The binder covers a patch of helices and neighbouring loops where aromatic and aliphatic side chains lie among charged and polar ones. This surface belongs to the target, regulator of G-protein signaling 10 isoform X2 from Lacertinae, and the sequence used may represent a single domain. All structures and all shifts in binding described here come from computation, without experimental confirmation.

Target sequence: MEKINDSDSKPSSSHQSLNGTTRWATSLENLLEDPEGVKRFREFLKKEFSEENVLFWLACEEFKKIKDEKQMQAKANEIYMTFLSSKASFQVNVEGQSRLDESILEKPHPLMFQRLQDQIFSLMKYDSYSRFLKSEVFLKLKQTEEQEENIPDAQTVAKRASRIYNT

Starting design, a 68-residue minibinder: SEVLREFEEKLEKMISIYGRRLDELLKEYEKYKGTSKGELVLWLIKVLIEHAENKFKKLFEDYEKAIQ

A model of the two together, with the target as the first chain:
């Protein structure tokens, strides 16, 4: 029970610190780079029946990392059937998906979804993301982070005093 | 039935959420019409209507399949 559990302390670390919600509010790019940000944004989008937008965006990000042609082909078909076909379970509202015919699905390239991905990003940026930053879920997270900075417990106060004294 | 209740609950939620969002956007449009922000709001209204139409269509299609 010595000081091994510094990481067990409830004071925010650099990645889960009070800067988390500040980074999310700075840009949608920052929100989507943080797994906790993505988790919270997905929860918000579910309430608005639009979770498919961020799921599509994330799938396109993962697609661009695939180097093996067979894996890329399989993933391209999965993305198309999941998000873009008229029968898709998670259909996104984009324009130009008809340019994705059988020939490009048989010989895909990493940026084949980029134009569609950019449309969904812009939609989220000017719509869902704007509302998320005003949502109860976001404001409560921000307030909780601020309260942890301003109302330290005894263990947090001792830890802060120790850092100040040693630096 | 369970299928009908789930359908009715989702339908009511969708009507409430989309209706509130449309009301808010219409107020924003009135406030900013004639400006570039007004054009952005008009685009958001168009996208909301298209999104809602697709979601209601899907909801009714799923219900019709479930009761067959």
């Amino acid at each position: 029970m010595e000081k091994i559990n510094d990481s067990d302390s409830k004071p925010s670390s650099s990645h889960q610190s009070l800067n988390g919600t500040t980074r999310w509010a700075t840009s949608l790019e920052n929100l989507l780079e943080d797994p906790e940000g993505v988790k919270r944004f997905r929860e918000f989008l579910k309430k608005e029946f639009s979770e498919e937008n961020v799921l599509f965006w994330l799938a396109c990000e993962e697609f661009k990392k695939i180097k093996d042609e067979k894996q890329m082909q399989a993933k391209a078909n999965e993305i198309y059937m999941t998000f873009l076909s008229s029968k898709a379970s998670f259909q996104v509202n984009v324009e130009g998906q008809s340019r994705l015919d059988e020939s490009i699905l048989e010989k895909p390239h990493p940026l084949m979804f980029q134009r569609l991905q950019d449309q969904i990003f812009s939609l989220m940026k000017y719509d869902s993301y704007s509302r998320f930053l005003k949502s109860e879920v976001f404001l409560k997270l921000k307030q909780t982070e601020e309260q942890e900075e301003n109302i330290p417990d005894a263990q947090t106060v001792a830890k802060r005093a120790s850092r100040i004294y040693n630096t | 039935s369970e299928v009908l209740r789930e359908f009715e609950e989702k339908l009511e939620k969708m009507i409430s959420i989309y209706g509130r969002r449309l009301d808010e956007l219409l107020k924003e449009y009135e406030k900013y019409k004639g400006t570039s922000k007004g054009e952005l709001v008009l685009w958001l209204i168009k996208v909301l209507i298209e999104h809602a139409e697709n979601k209601f269509k899907k909801l009714f299609e799923d219900y019709e399949k479930a009761i067959q």

Two binder helices face the target. On helix 1, K10, M14 and I17 gather around target F49, a loop residue, while R21 reaches target E48, D127 and R131. On helix 2, L40, W43, L44 and V47 cover the target helix bearing L123, Y126 and D127, and binder E50, H51 and K55 make polar contacts further along. Each round introduces one mutation into the parent sequence, the best design at that point, and is judged against it.

## Round 1: R21W

R21W, on helix 1, makes predicted binding much weaker. The arginine forms salt bridges with target E48 and D127 and lies against target R131 despite their like charges. Tryptophan is bulky and cannot pair with either acid, and the model no longer places the binder reliably. The mutation is discarded.

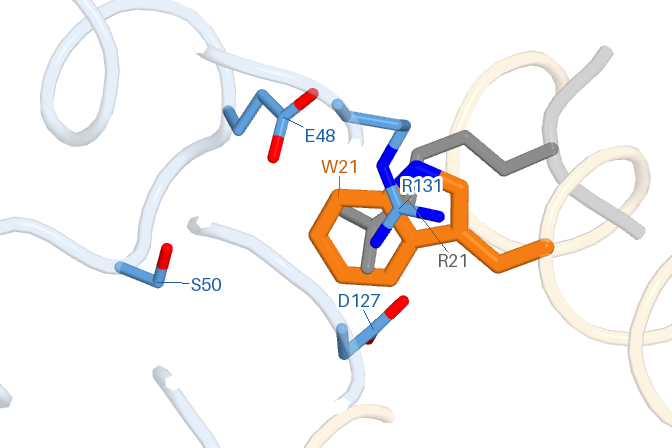
R21W near target E48, S50, D127 and R131, with the old side chain gray, the new one orange and target residues blue. Throughout, dashed lines are the polar contacts of just the one model drawn; the text goes by what most predictions agree on, which may be fewer bonds.

## Round 2: R21E

With R21E, the design is far less likely to bind, by the model, and the parent sequence stands. A negative charge replaces the partner of target E48 and D127. Repulsion is a plausible cause, although the variant's placement is too uncertain to assign contacts.

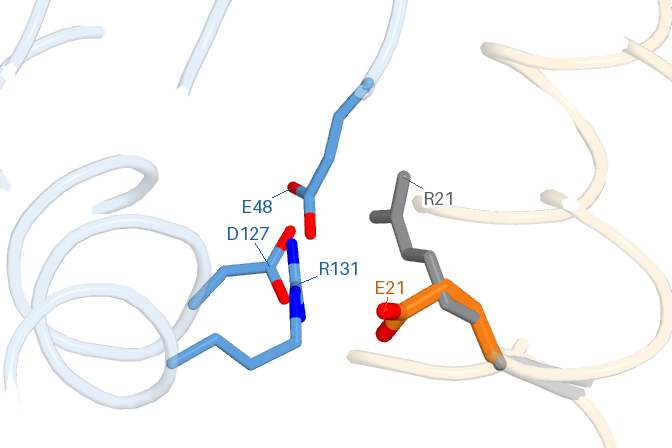
R21E laid onto the parent's pose, beside target E48, D127 and R131.

## Round 3: K55N

K55N, on helix 2, is predicted to be neutral and is not adopted. Asparagine keeps the hydrogen bond to the backbone of target F49 but loses lysine's packing against that residue and its salt bridge with target E52. Binder H51 gains contacts with both target residues, which may compensate.

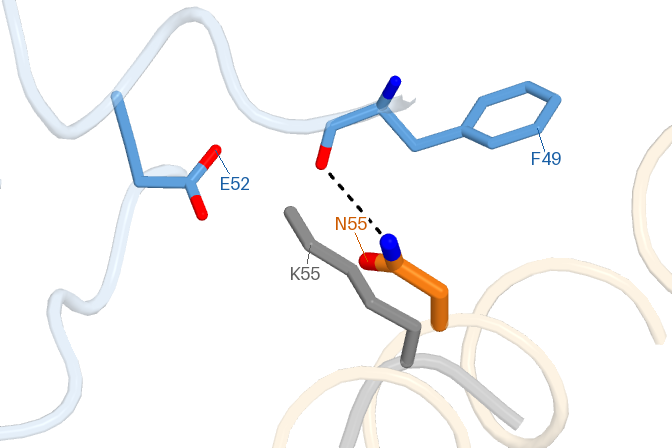
K55N with target F49 and E52.

## Round 4: K46M

The modelled interaction is essentially unchanged by K46M, so lysine stays. This helix 2 residue only grazes target E95, and methionine finds no lasting partner. Binder K10 also loses contact with target F49, at no evident cost.

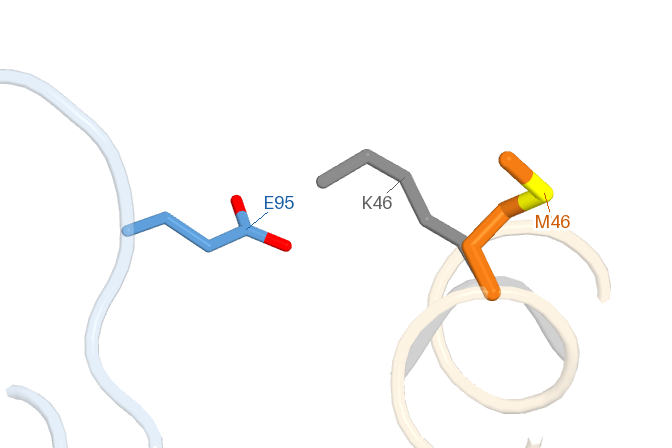
K46M and target E95.

## Round 5: R21A

R21A is predicted to be strongly deleterious and is rejected. Alanine is uncharged and too short to span the distance to target E48, D127 and R131, and no dependable binding mode emerges. Since it adds neither bulk nor repulsion, the starting design appears to rely on something the arginine supplies.

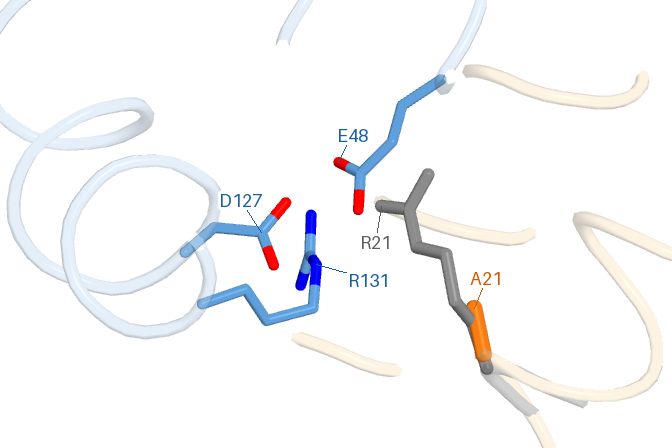
R21A superimposed on the parent's pose, with target E48, D127 and R131.

## Round 6: L44D

The modelled interface deteriorates sharply with L44D, and leucine is retained. From helix 2, the leucine rests against target Y126 and D127, whereas the variant cannot be positioned with confidence. Aspartate probably does poorly because it removes nonpolar surface and sets one carboxylate beside another.

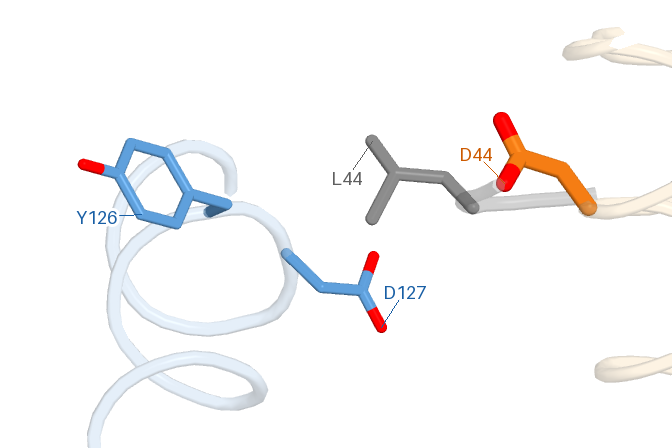
L44D beside target Y126 and D127.

## Round 7: R21L

Predicted binding is far weaker with R21L, which is set aside. Leucine offers a nonpolar surface like the arginine's stem but no salt bridges to target E48 or D127, and the binder's position again becomes uncertain. In this parent sequence, hydrophobic character alone seems insufficient at position 21.

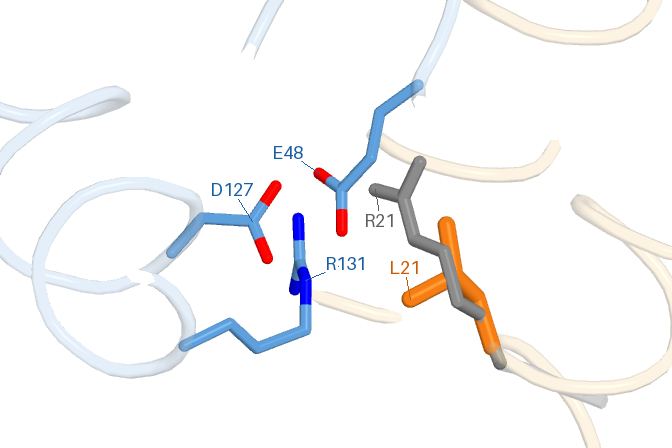
R21L overlaid on the parent's pose, near target E48, D127 and R131.

## Round 8: Y18A

Y18A, on helix 1, greatly weakens the modelled interaction and is not kept. Tyrosine makes only marginal contact with target E48 and F49, and alanine makes none that persists. The binder shifts: its W43 leaves target Y126, its L44 meets target L123, and its R21 hydrogen bonds to the backbone of target E48. The ring may help seat the binder, a role its sparse direct contacts would understate.

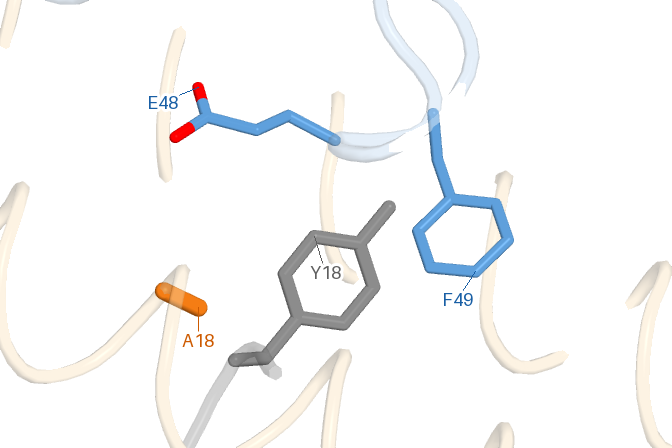
Y18A with target E48 and F49.

## Round 9: H51N

With H51N, on helix 2, the modelled interface improves. Histidine hydrogen bonds to the backbone of target F49 and leans on target S50, whereas asparagine hydrogen bonds to target N93 in another loop. Binder V47 also gains contact with N93, binder W43 exchanges target Y126 for S122, and binder R21 loses its salt bridge with target E48. The smaller amide may let helix 2 settle more closely against the N93 loop. H51N enters the parent sequence.

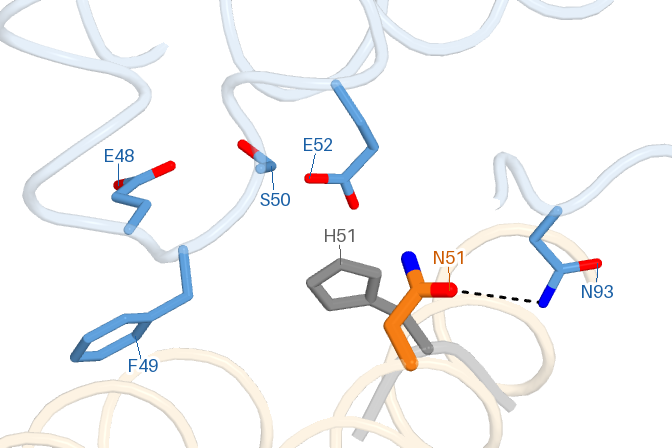
H51N among target E48, F49, S50, E52 and N93.

## Round 10: K55E

K55E leaves the design much less likely to bind, by the model, and is discarded. Glutamate still touches target F49 but loses the backbone hydrogen bond, and it faces target E52 with a like charge where lysine forms a salt bridge. The bond between binder N51 and target N93 also disappears. Because asparagine is tolerated in round 3, repulsion and lost hydrogen bonds are likelier causes than the missing salt bridge alone.

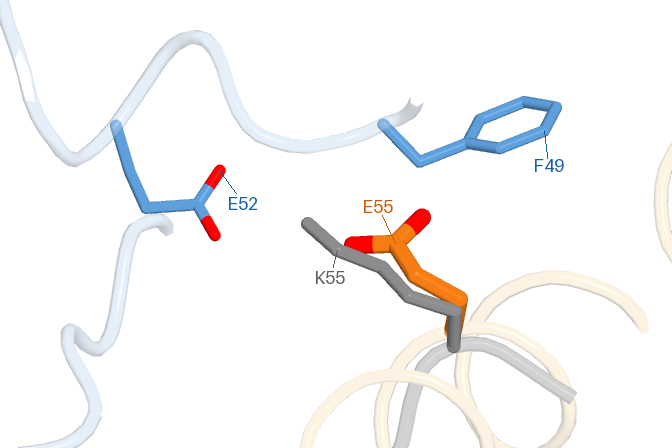
K55E next to target F49 and E52.

## Round 11: I17F

I17F, on helix 1, makes predicted binding much stronger. Isoleucine contacts only target F49, while phenylalanine lies against both E48 and F49. Binder K55 stops packing against F49 but keeps its polar contacts. The broad aromatic ring probably covers this junction of target helix and loop more fully than a branched aliphatic chain. The parent sequence now carries I17F and H51N.

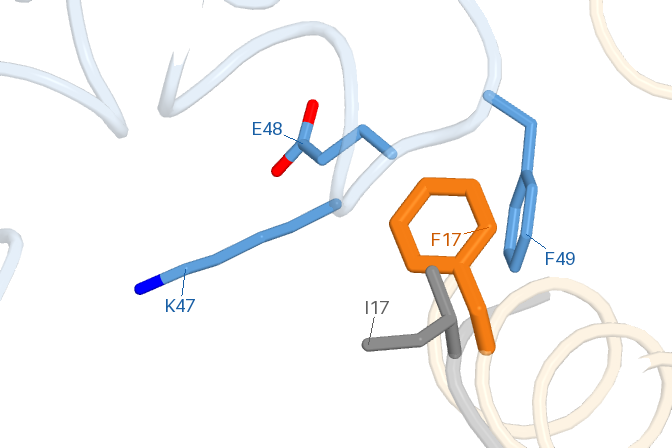
I17F with target K47, E48 and F49.

## Round 12: K58R

K58R, on helix 2, has no clear effect on predicted binding and is not carried forward. Lysine brushes target S89, while arginine rests against it and hydrogen bonds to the backbone of target A88. Such peripheral contacts may gain too little to offset desolvating and ordering a flexible side chain.

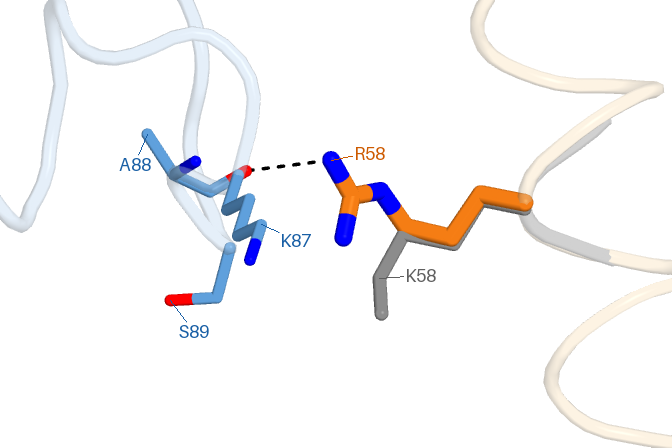
K58R near target K87, A88 and S89.

## Round 13: R21E

R21E, now made alongside I17F and H51N, is predicted to be deleterious, and arginine stays. Glutamate gives up the salt bridge with target D127 and forms one with target R131, apparently an unequal exchange in a site that also holds two acids. The penalty is milder than in round 2, suggesting that this parent depends less on position 21, though neither retained mutation can be credited separately.

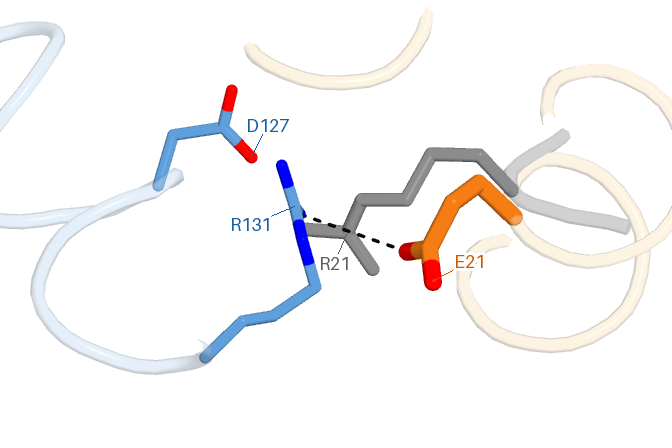
R21E with target D127 and R131.

## Round 14: L40I

The design is about as likely to bind with L40I, by the model, and the parent sequence is unchanged. Both isomers reach from helix 2 to target Y126, so this contact seems indifferent to where the side chain branches.

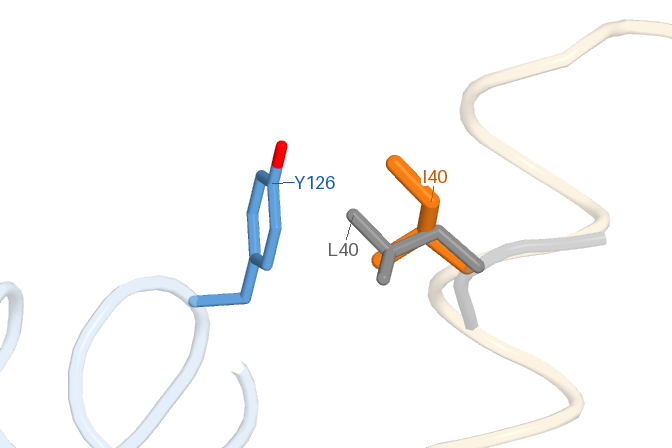
L40I beside target Y126.

## Round 15: K13R

K13R, on helix 1, is predicted to be neutral and is left out. Lysine and arginine each make only glancing contact with target F49, consistent with an exchange that preserves both charge and flexibility at the rim of the interface.

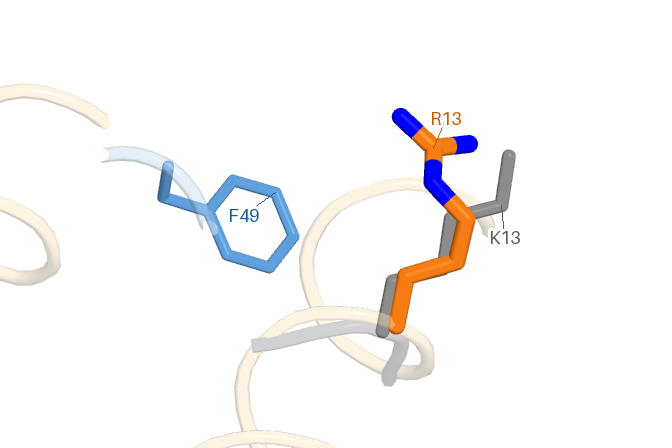
K13R and target F49.

## Round 16: L44K

The modelled interaction gets weaker with L44K, which is rejected. Lysine keeps leucine's contact with target D127, adds a salt bridge to it and hydrogen bonds to the backbone of target Y126. Binder E50 gains packing against target N93, but binder W43 and V47 lose target S122 and N93, respectively. The new polar bonds may not repay the disturbed packing and the cost of partly burying a charge.

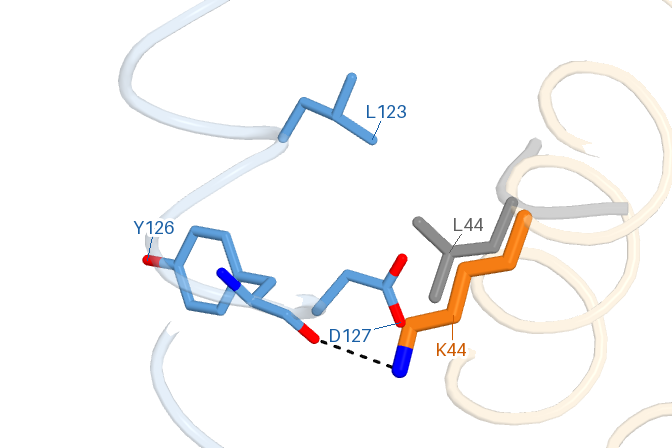
L44K with target L123, Y126 and D127.

## Round 17: R21I

Predicted binding holds roughly steady with R21I, and the parent sequence stands. Isoleucine stays against target R131, losing both the salt bridge with target D127 and the like-charge approach to R131, while binder L44 regains target Y126. These effects may cancel. The contrast with leucine in round 7 could reflect side-chain shape, the two retained mutations, or both.

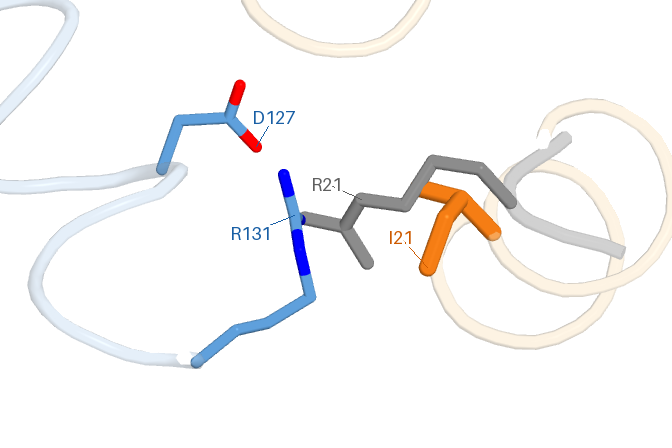
R21I near target D127 and R131.

## Round 18: V47I

V47I, on helix 2, leaves the modelled interface about as favorable as before and is not adopted. Valine touches target N93 and L123, and isoleucine keeps only L123. The site appears to accommodate the extra carbon without profiting from it.

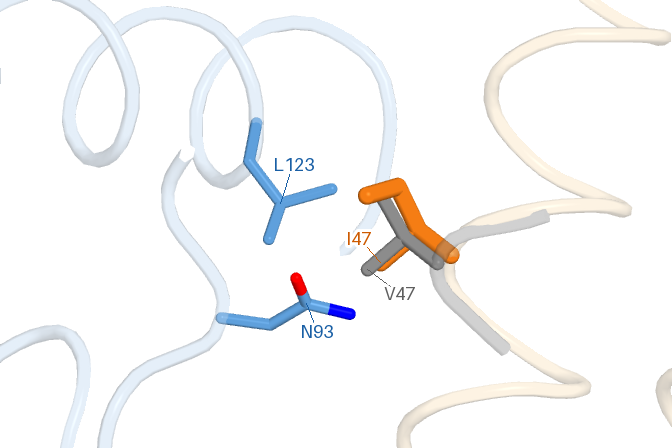
V47I with target N93 and L123.

## Round 19: K13F

With K13F, predicted binding is weaker, so lysine is retained. Phenylalanine settles against target F49, which lysine scarcely reaches, and binder K55 resumes packing against the same residue. These added contacts do not explain the decline.

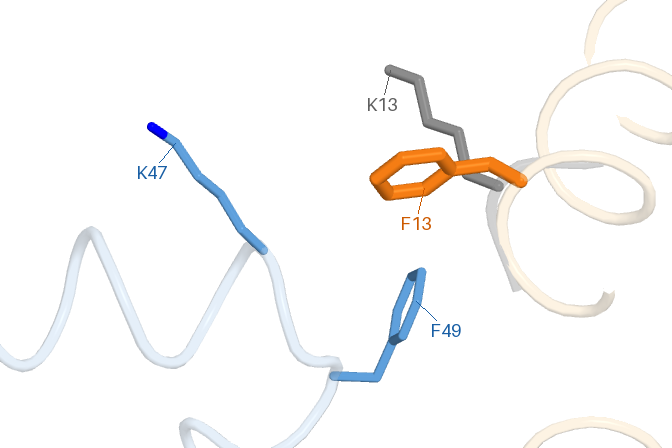
K13F beside target K47 and F49.

## The final design and the target's preferences

The best design overall carries I17F and H51N. Its predicted binding is much stronger than that of the starting design, and its interface is modelled with confidence.

Final sequence: SEVLREFEEKLEKMISFYGRRLDELLKEYEKYKGTSKGELVLWLIKVLIENAENKFKKLFEDYEKAIQ

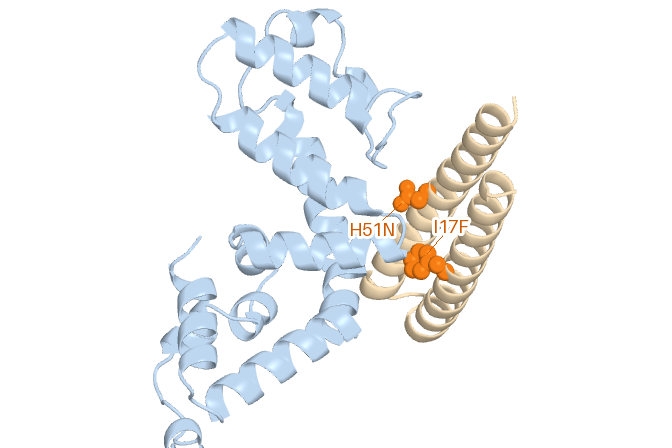
The final complex, with the target pale blue, the binder pale orange and the side chains introduced by I17F and H51N as orange spheres.

The predictions favor nonpolar cover over two parts of this target. Around target F49, the binder presents M14, F17 and Y18, with phenylalanine much preferred to isoleucine at 17 and tyrosine to alanine at 18. Along the target helix from S122 to D127, it presents L40, W43, L44 and V47. Isoleucine is tolerated at 40 and 47, while leucine is preferred to either charge tried at 44.

Polar contacts complete the modelled interface. Binder position 51 favors asparagine over histidine, joining E50 in hydrogen bonding to target N93. Position 55 suits a side chain that can donate a hydrogen bond to the backbone of target F49. Binder N54 and K46 pair with target Q91 and E95, although the value of those contacts is not isolated. Arginine is the most dependable choice at binder position 21, opposite target D127, with isoleucine matching it in the final background.

The predictions argue against acidic residues at binder positions 21, 44 and 55, near target D127 and E52, and against phenylalanine at position 13. Additional contacts alone are a poor guide, since those introduced at binder positions 13, 44 and 58 bring no predicted gain.